# Design review: a minibinder for an HPr family phosphocarrier protein

The target is an HPr family phosphocarrier protein from Pseudomonadota. Its site combines helical surface with neighboring loops and an edge of strand, placing arginines beside a largely nonpolar patch.

Target sequence: MDTLKYLRTTSIVNRRGLHARAAAKLASLASGFKVCITVSANGVSAPANSIMSLMLLAAGPGDVIQFEGKGAEAERVIPLLVALVESGFEEDHEGVNRHGCEYH

Starting binder, 78 residues: SREELKEQVKAIMRRAGEKHGVWEAREAAKSGPDDAFLDALGPFMAEVMEEVERRFPEVPPAVMADIMLEAYNEIVAS

The binder approaches mainly with helices 3 and 4. Every structure and outcome described here comes from computation, not measurement. Each variant is built on the incumbent, the best design so far, and compared with it. Substitutions are always in the binder, and the residues they contact are the target's.

## 1. Phe44Met and Met45Asp

In helix 3, Phe44 grazes target Met52, while Met45 packs against Met52, Met55 and Leu56. Predicted affinity is far lower, and no reliable pose emerges. Pressing a carboxylate against this nonpolar patch is probably costly, though losing the Phe44 ring may contribute.

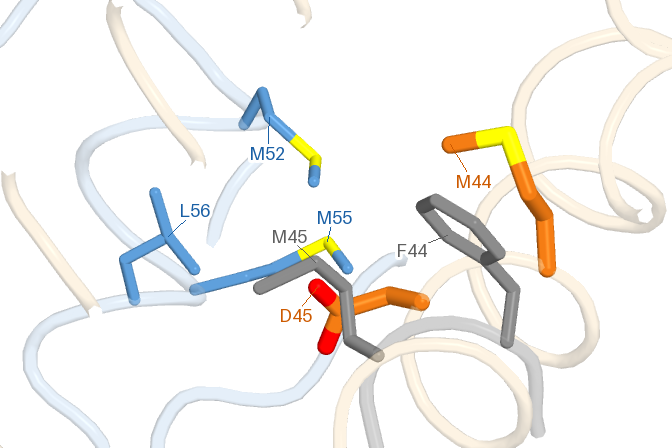
Met45Asp and Phe44Met beside target Met52, Met55 and Leu56, with old side chains gray, new ones orange and target residues blue. The close-ups each come from a single predicted structure, whose polar contacts are dashed; some don't hold up in repeat predictions, and the text doesn't count them.

## 2. Leu41Tyr and Phe44Glu

Leu41, also in helix 3, rests on target Met55, and Phe44 lies at the edge of Met52. The pair is predicted to be strongly deleterious, leaving the binder's placement uncertain. Tyrosine may be too bulky, or glutamate too polar for these surroundings.

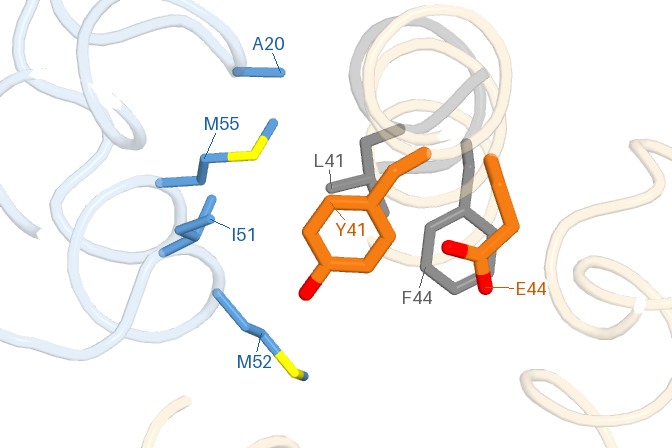
Leu41Tyr and Phe44Glu with target Ala20, Ile51, Met52 and Met55.

## 3. Leu38His and Met45Arg

Leu38 in helix 3 covers target Ala20, Arg21 and Ala24, while Met45 covers Met52, Met55 and Leu56. Predicted affinity falls sharply, and the complex cannot be modelled with confidence. Both substitutions bring polar groups into nonpolar packing, so either could be responsible.

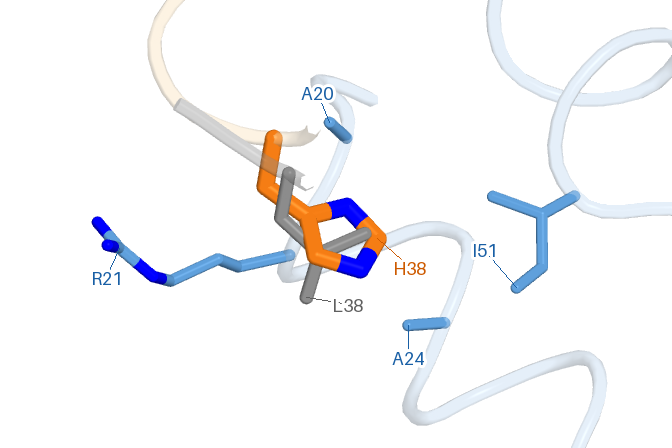
Leu38His with target Ala20, Arg21, Ala24 and Ile51.

## 4. Glu53Lys and Met68Gln

Glu53 in helix 3 has no lasting target contact, and Met68 in helix 4 lies against target Leu56. The combination is predicted to be beneficial and becomes the incumbent.

Gln68 still meets Leu56, and Lys53 stays clear of the target. Binder Asp35 loses its packing on Arg21, and Leu38 its packing on Ala20. These contacts do not explain the gain.

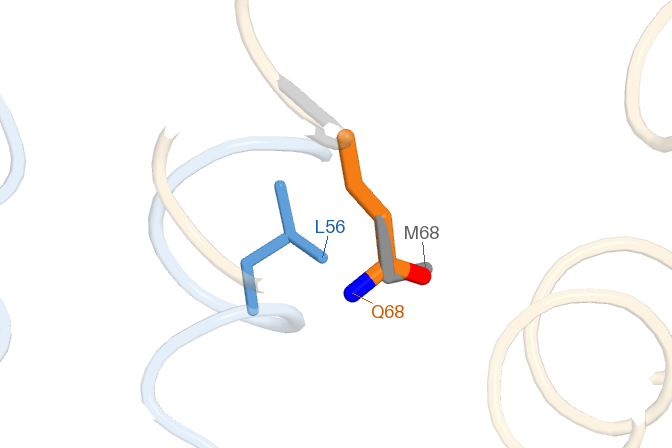
Met68Gln beside target Leu56, with the old binder laid onto the new pose.

## 5. Met45Leu and Asn73Gln

Met45 spans target Met52, Met55 and Leu56, whereas Asn73 in helix 4 has no steady partner. This variant has lower predicted affinity. Leu45 keeps Met55 and Leu56 but loses Met52, and Gln73 only brushes Pro47 and Ser53. A branched side chain may lack methionine's reach across the patch.

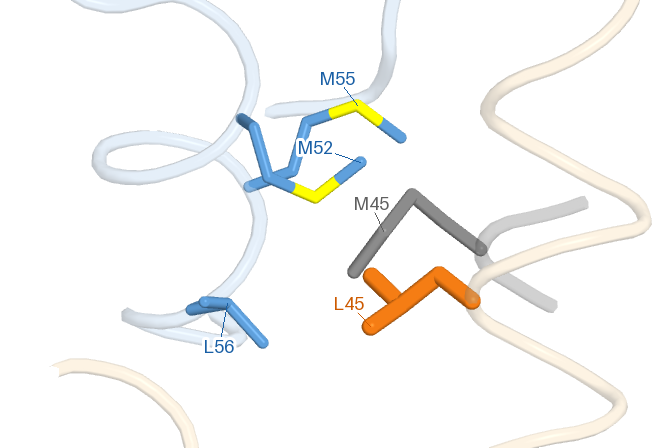
Met45Leu with target Met52, Met55 and Leu56.

## 6. Gly42Asp

Gly42 in helix 3 makes only glancing contact with target Ala20 and Met55. The substitution is predicted to be strongly beneficial, and it is carried forward.

Asp42 forms a salt bridge with Arg16, hydrogen-bonds to the Ala20 backbone and packs on that residue. Binder Asp35 and Leu38 also recover their packing on Arg21 and Ala20, respectively. The short carboxylate seems well placed to satisfy a positive charge and a backbone amide together, which glycine cannot do.

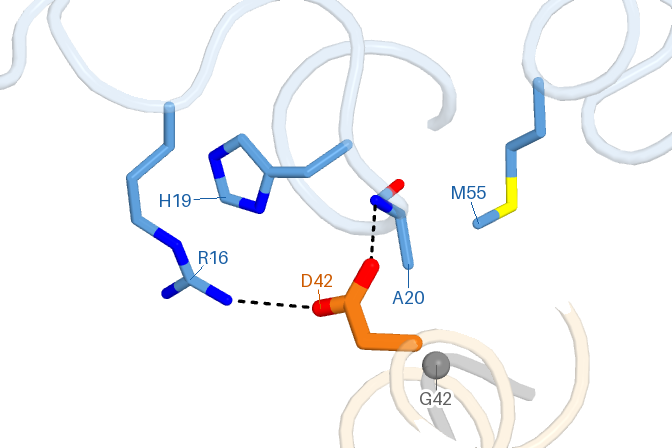
Gly42Asp with target Arg16, His19, Ala20 and Met55.

## 7. Gly32Lys

Gly32 sits in a binder loop, with no persistent target contact. Predicted affinity is essentially unchanged, so the incumbent stays. Lys32 finds no partner either and probably remains in solvent.

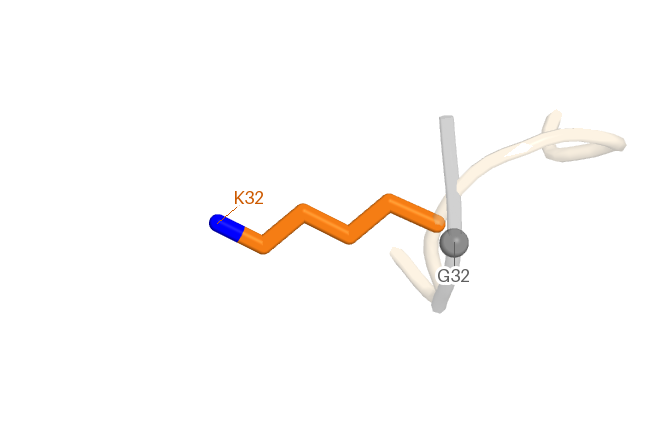
Gly32Lys, with no target residue near enough to draw.

## 8. Asp42Phe and Leu69Asn

Asp42 engages target Arg16 and Ala20, while Leu69 in helix 4 packs on Met52. Together the substitutions are predicted to be highly deleterious.

Phe42 merely grazes Ala20, without the salt bridge or backbone hydrogen bond. Asn69 leaves Met52 to pack on and hydrogen-bond with Ser53. Binder Asp35 and Leu41 lose packing on Arg21 and Ala20, respectively. Given variant 6, removing the carboxylate likely accounts for much of the drop.

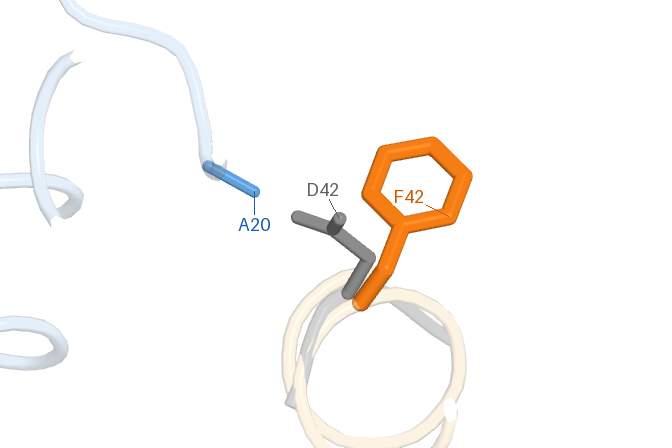
Asp42Phe beside target Ala20, with the old binder laid onto the new pose.

## 9. Leu38Ala and Leu41Val

Leu38 lies over target Ala20, Arg21 and Ala24, and Leu41 over Ala20 and Met55. Predicted affinity is much lower, with no dependable binding arrangement. Shortening both leucines probably leaves a gap between helix 3 and the target.

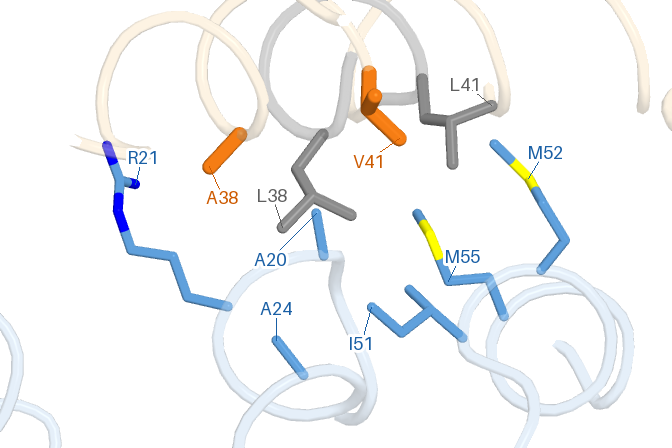
Leu41Val and Leu38Ala with target Ala20, Arg21, Ala24, Ile51, Met52 and Met55.

## 10. Asp35Met and Tyr72Phe

Asp35 in helix 3 packs on target Arg21 and forms a salt bridge with it. Tyr72 in helix 4 rests on Met52. The pair is predicted to be neutral and is not retained.

Met35 and Phe72 keep the packing, while binder Leu41 gains contact with Met52 and Leu69 loses it. The Asp35 salt bridge and the tyrosine hydroxyl both appear dispensable here.

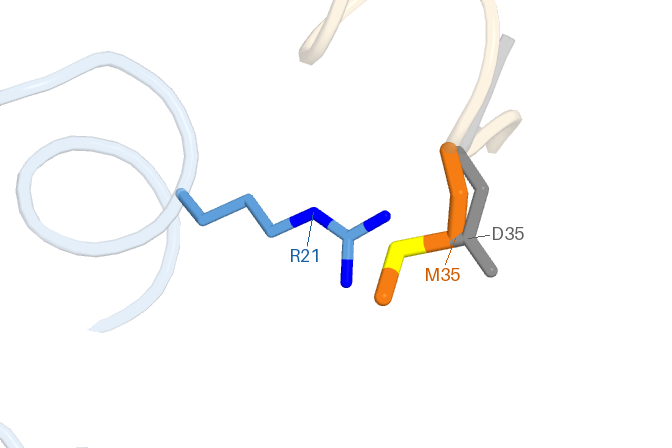
Asp35Met beside target Arg21.

## 11. Asp35Leu and Tyr72Trp

The same residues change again: Asp35, paired with target Arg21, and Tyr72, lying on Met52. Predicted affinity stays about level, and the incumbent remains. Leu35 packs on Arg21, Trp72 on Met52, and binder Leu38 now reaches Ile51. Nonpolar contact with the arginine may offset the lost charge pair, and position 72 seems to have room for a larger ring.

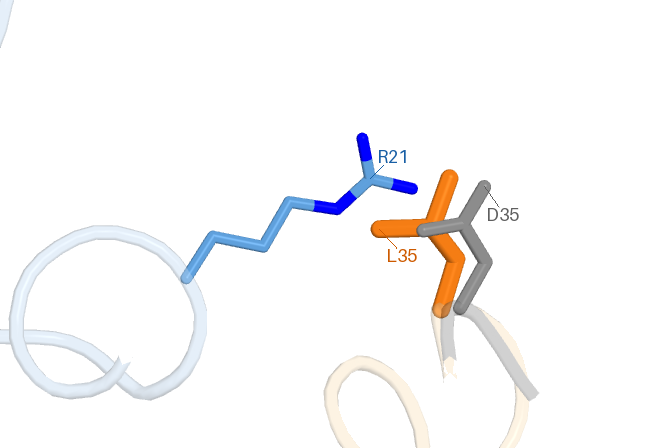
Asp35Leu beside target Arg21.

## 12. Leu38Val and Tyr72His

Leu38 contacts target Ala20, Arg21 and Ala24, and Tyr72 contacts Met52. A large loss of affinity is predicted.

Both replacements keep those partners, but binder Met49 loses Ala58 and Leu69 loses Met52. Valine and the smaller, more polar histidine ring may fit less snugly, although the contacts hardly explain a drop this large.

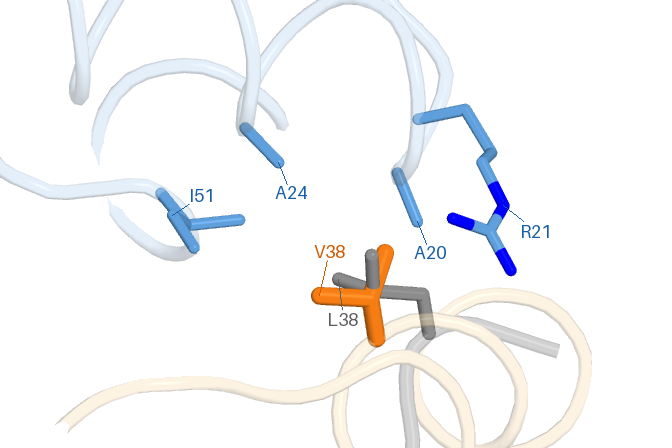
Leu38Val with target Ala20, Arg21, Ala24 and Ile51.

## 13. Asp35Pro, Met49Lys and Ala62Gly

Asp35 pairs with target Arg21, and Met49 in helix 3 packs on Leu56 and Ala58. Ala62 in helix 4 skims Gly43 and Val44. The set is predicted to be deleterious.

Pro35 and Lys49 keep only faint contact with Arg21 and Ala58, respectively, while Gly62 still skims the same partners. Lost packing is a plausible cause, and glycine may also loosen helix 4.

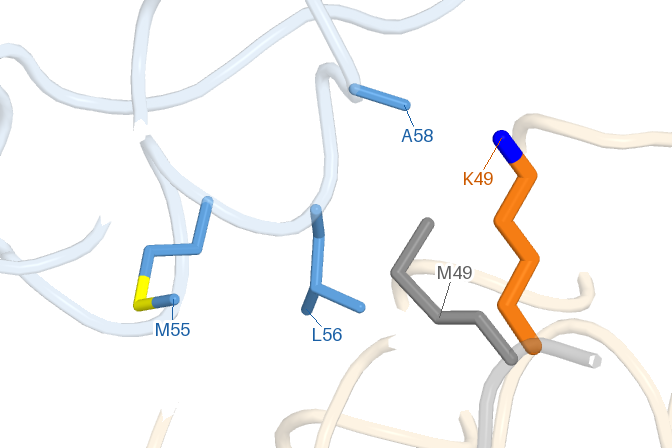
Met49Lys with target Met55, Leu56 and Ala58.

## 14. Asp42Glu, Ala65Ile and Leu69Met

Asp42 links target Arg16 and Ala20. In helix 4, Ala65 touches Val44 and Leu69 touches Met52. Predicted affinity comes out lower.

Glu42 keeps its Ala20 interactions but loses the Arg16 salt bridge. Ile65 adds Leu56, and Met69 shifts from Met52 to Ser53 and Leu56. Packing also lapses between binder Asp35 and Arg21, Leu41 and Ala20, and Met49 and Ala58. Glutamate's extra methylene may misplace the charge, though the helix 4 changes could matter as much.

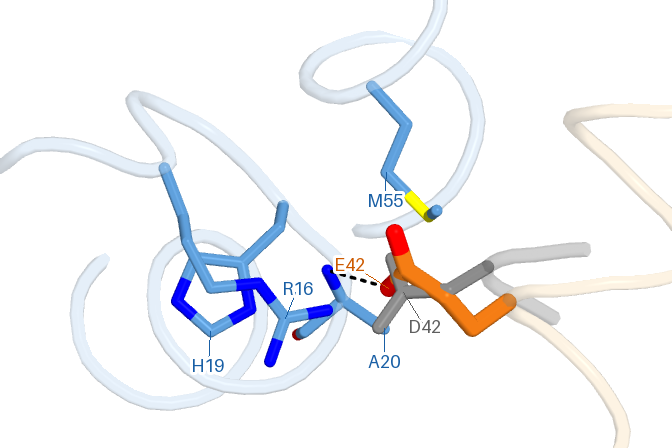
Asp42Glu with target Arg16, His19, Ala20 and Met55.

## 15. Met45Phe and Tyr72Asp

Met45 and Tyr72 both pack on target Met52, with Met45 also covering Met55 and Leu56. The prediction for this pair is deleterious.

Phe45, like Leu45 earlier, misses Met52, although Asp72 still touches it. Binder Met49 loses Leu56 and Ala58, and Leu69 loses Met52. A rigid ring may follow this surface less well than methionine, and aspartate is probably a poor neighbor for Met52.

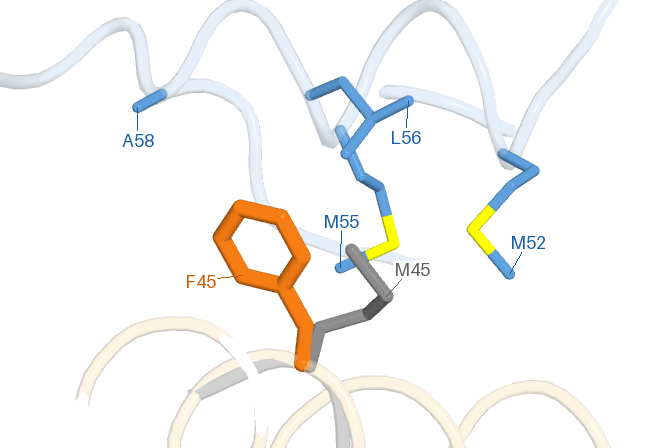
Met45Phe with target Met52, Met55, Leu56 and Ala58.

## 16. Val22Phe, Pro43Leu and Pro60Gly

Val22 lies in helix 2, Pro43 in helix 3 and Pro60 in a loop, and none has a steady target contact. Predicted affinity is higher, making this variant the incumbent.

The new residues also stay off the target, and binder Asp35 loses its packing on Arg21, so contacts do not account for the gain. Removing a proline next to Asp42 might steady helix 3, but no variant separates these substitutions.

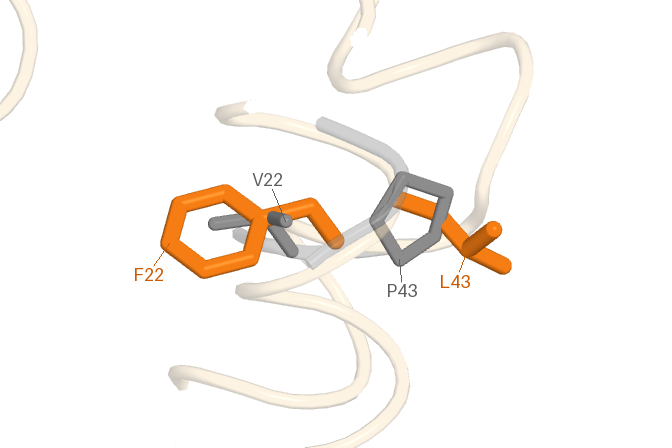
Val22Phe and Pro43Leu, with no target residue near enough to draw.

## 17. Asp35Tyr, Leu38Ile and Asp39Gln

In helix 3, Asp35 and Asp39 form salt bridges with target Arg21, and Asp35 adds a hydrogen bond involving the backbone. Leu38 packs on Ala20, Arg21 and Ala24. The variant is predicted to be severely deleterious.

Tyr35 and Gln39 make no lasting contact, Ile38 loses Ala24, and binder Ala65 leaves Val44. Since replacing Asp35 was tolerated in variants 10 and 11, the likelier causes are removing both acids or reshaping position 38.

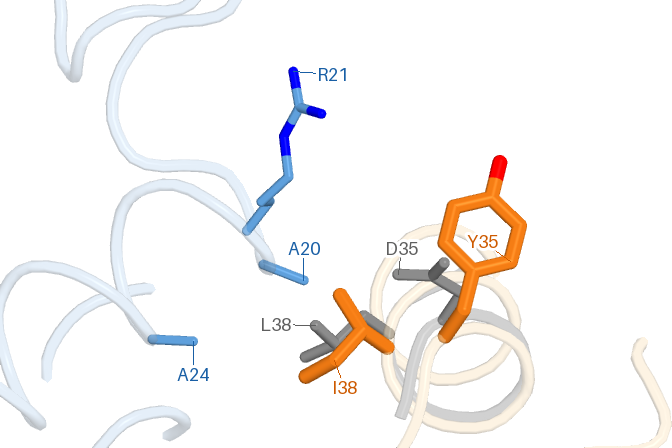
Leu38Ile and Asp35Tyr with target Ala20, Arg21 and Ala24.

## The resulting design

Variant 16 is the best overall, carrying Val22Phe, Gly42Asp, Pro43Leu, Glu53Lys, Pro60Gly and Met68Gln. Its predicted affinity is far higher than the starting binder's, and its interface is modelled with confidence.

Final sequence: SREELKEQVKAIMRRAGEKHGFWEAREAAKSGPDDAFLDALDLFMAEVMEEVKRRFPEVGPAVMADIQLEAYNEIVAS

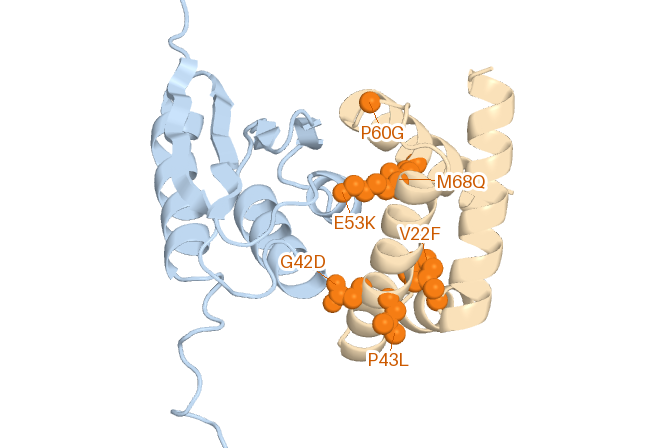
The final complex, with the target pale blue, the binder pale orange and side chains that differ from the start as orange spheres.

## What this target wants from a binder

The predictions favor a helix that offers acids to the target's arginines and well-fitted nonpolar side chains to the adjoining patch. The clearest evidence supports binder Asp42, which engages target Arg16 and the Ala20 backbone. Variants with glutamate or phenylalanine there lose the salt bridge. Target Arg21 appears to need an acid too: binder position 35 accepts methionine or leucine while Asp39 remains.

For packing, the predictions favor binder Leu38 over target Ala20, Arg21 and Ala24, Leu41 against Ala20 and Met55, and a flexible Met45 across Met52, Met55 and Leu56. Binder Met49 extends this surface to Ala58. In helix 4, Leu69 and an aromatic residue at 72, whether tyrosine, phenylalanine or tryptophan, suit target Met52, while position 68 accepts glutamine.

The predictions argue against charges on the nonpolar patch, shortening or reshaping Leu38 and Leu41, and stripping both acids from Arg21. These cautions rest on combined substitutions, so each position's share is uncertain. Positions away from the interface also merit attention, since changes there can raise predicted affinity without touching the target.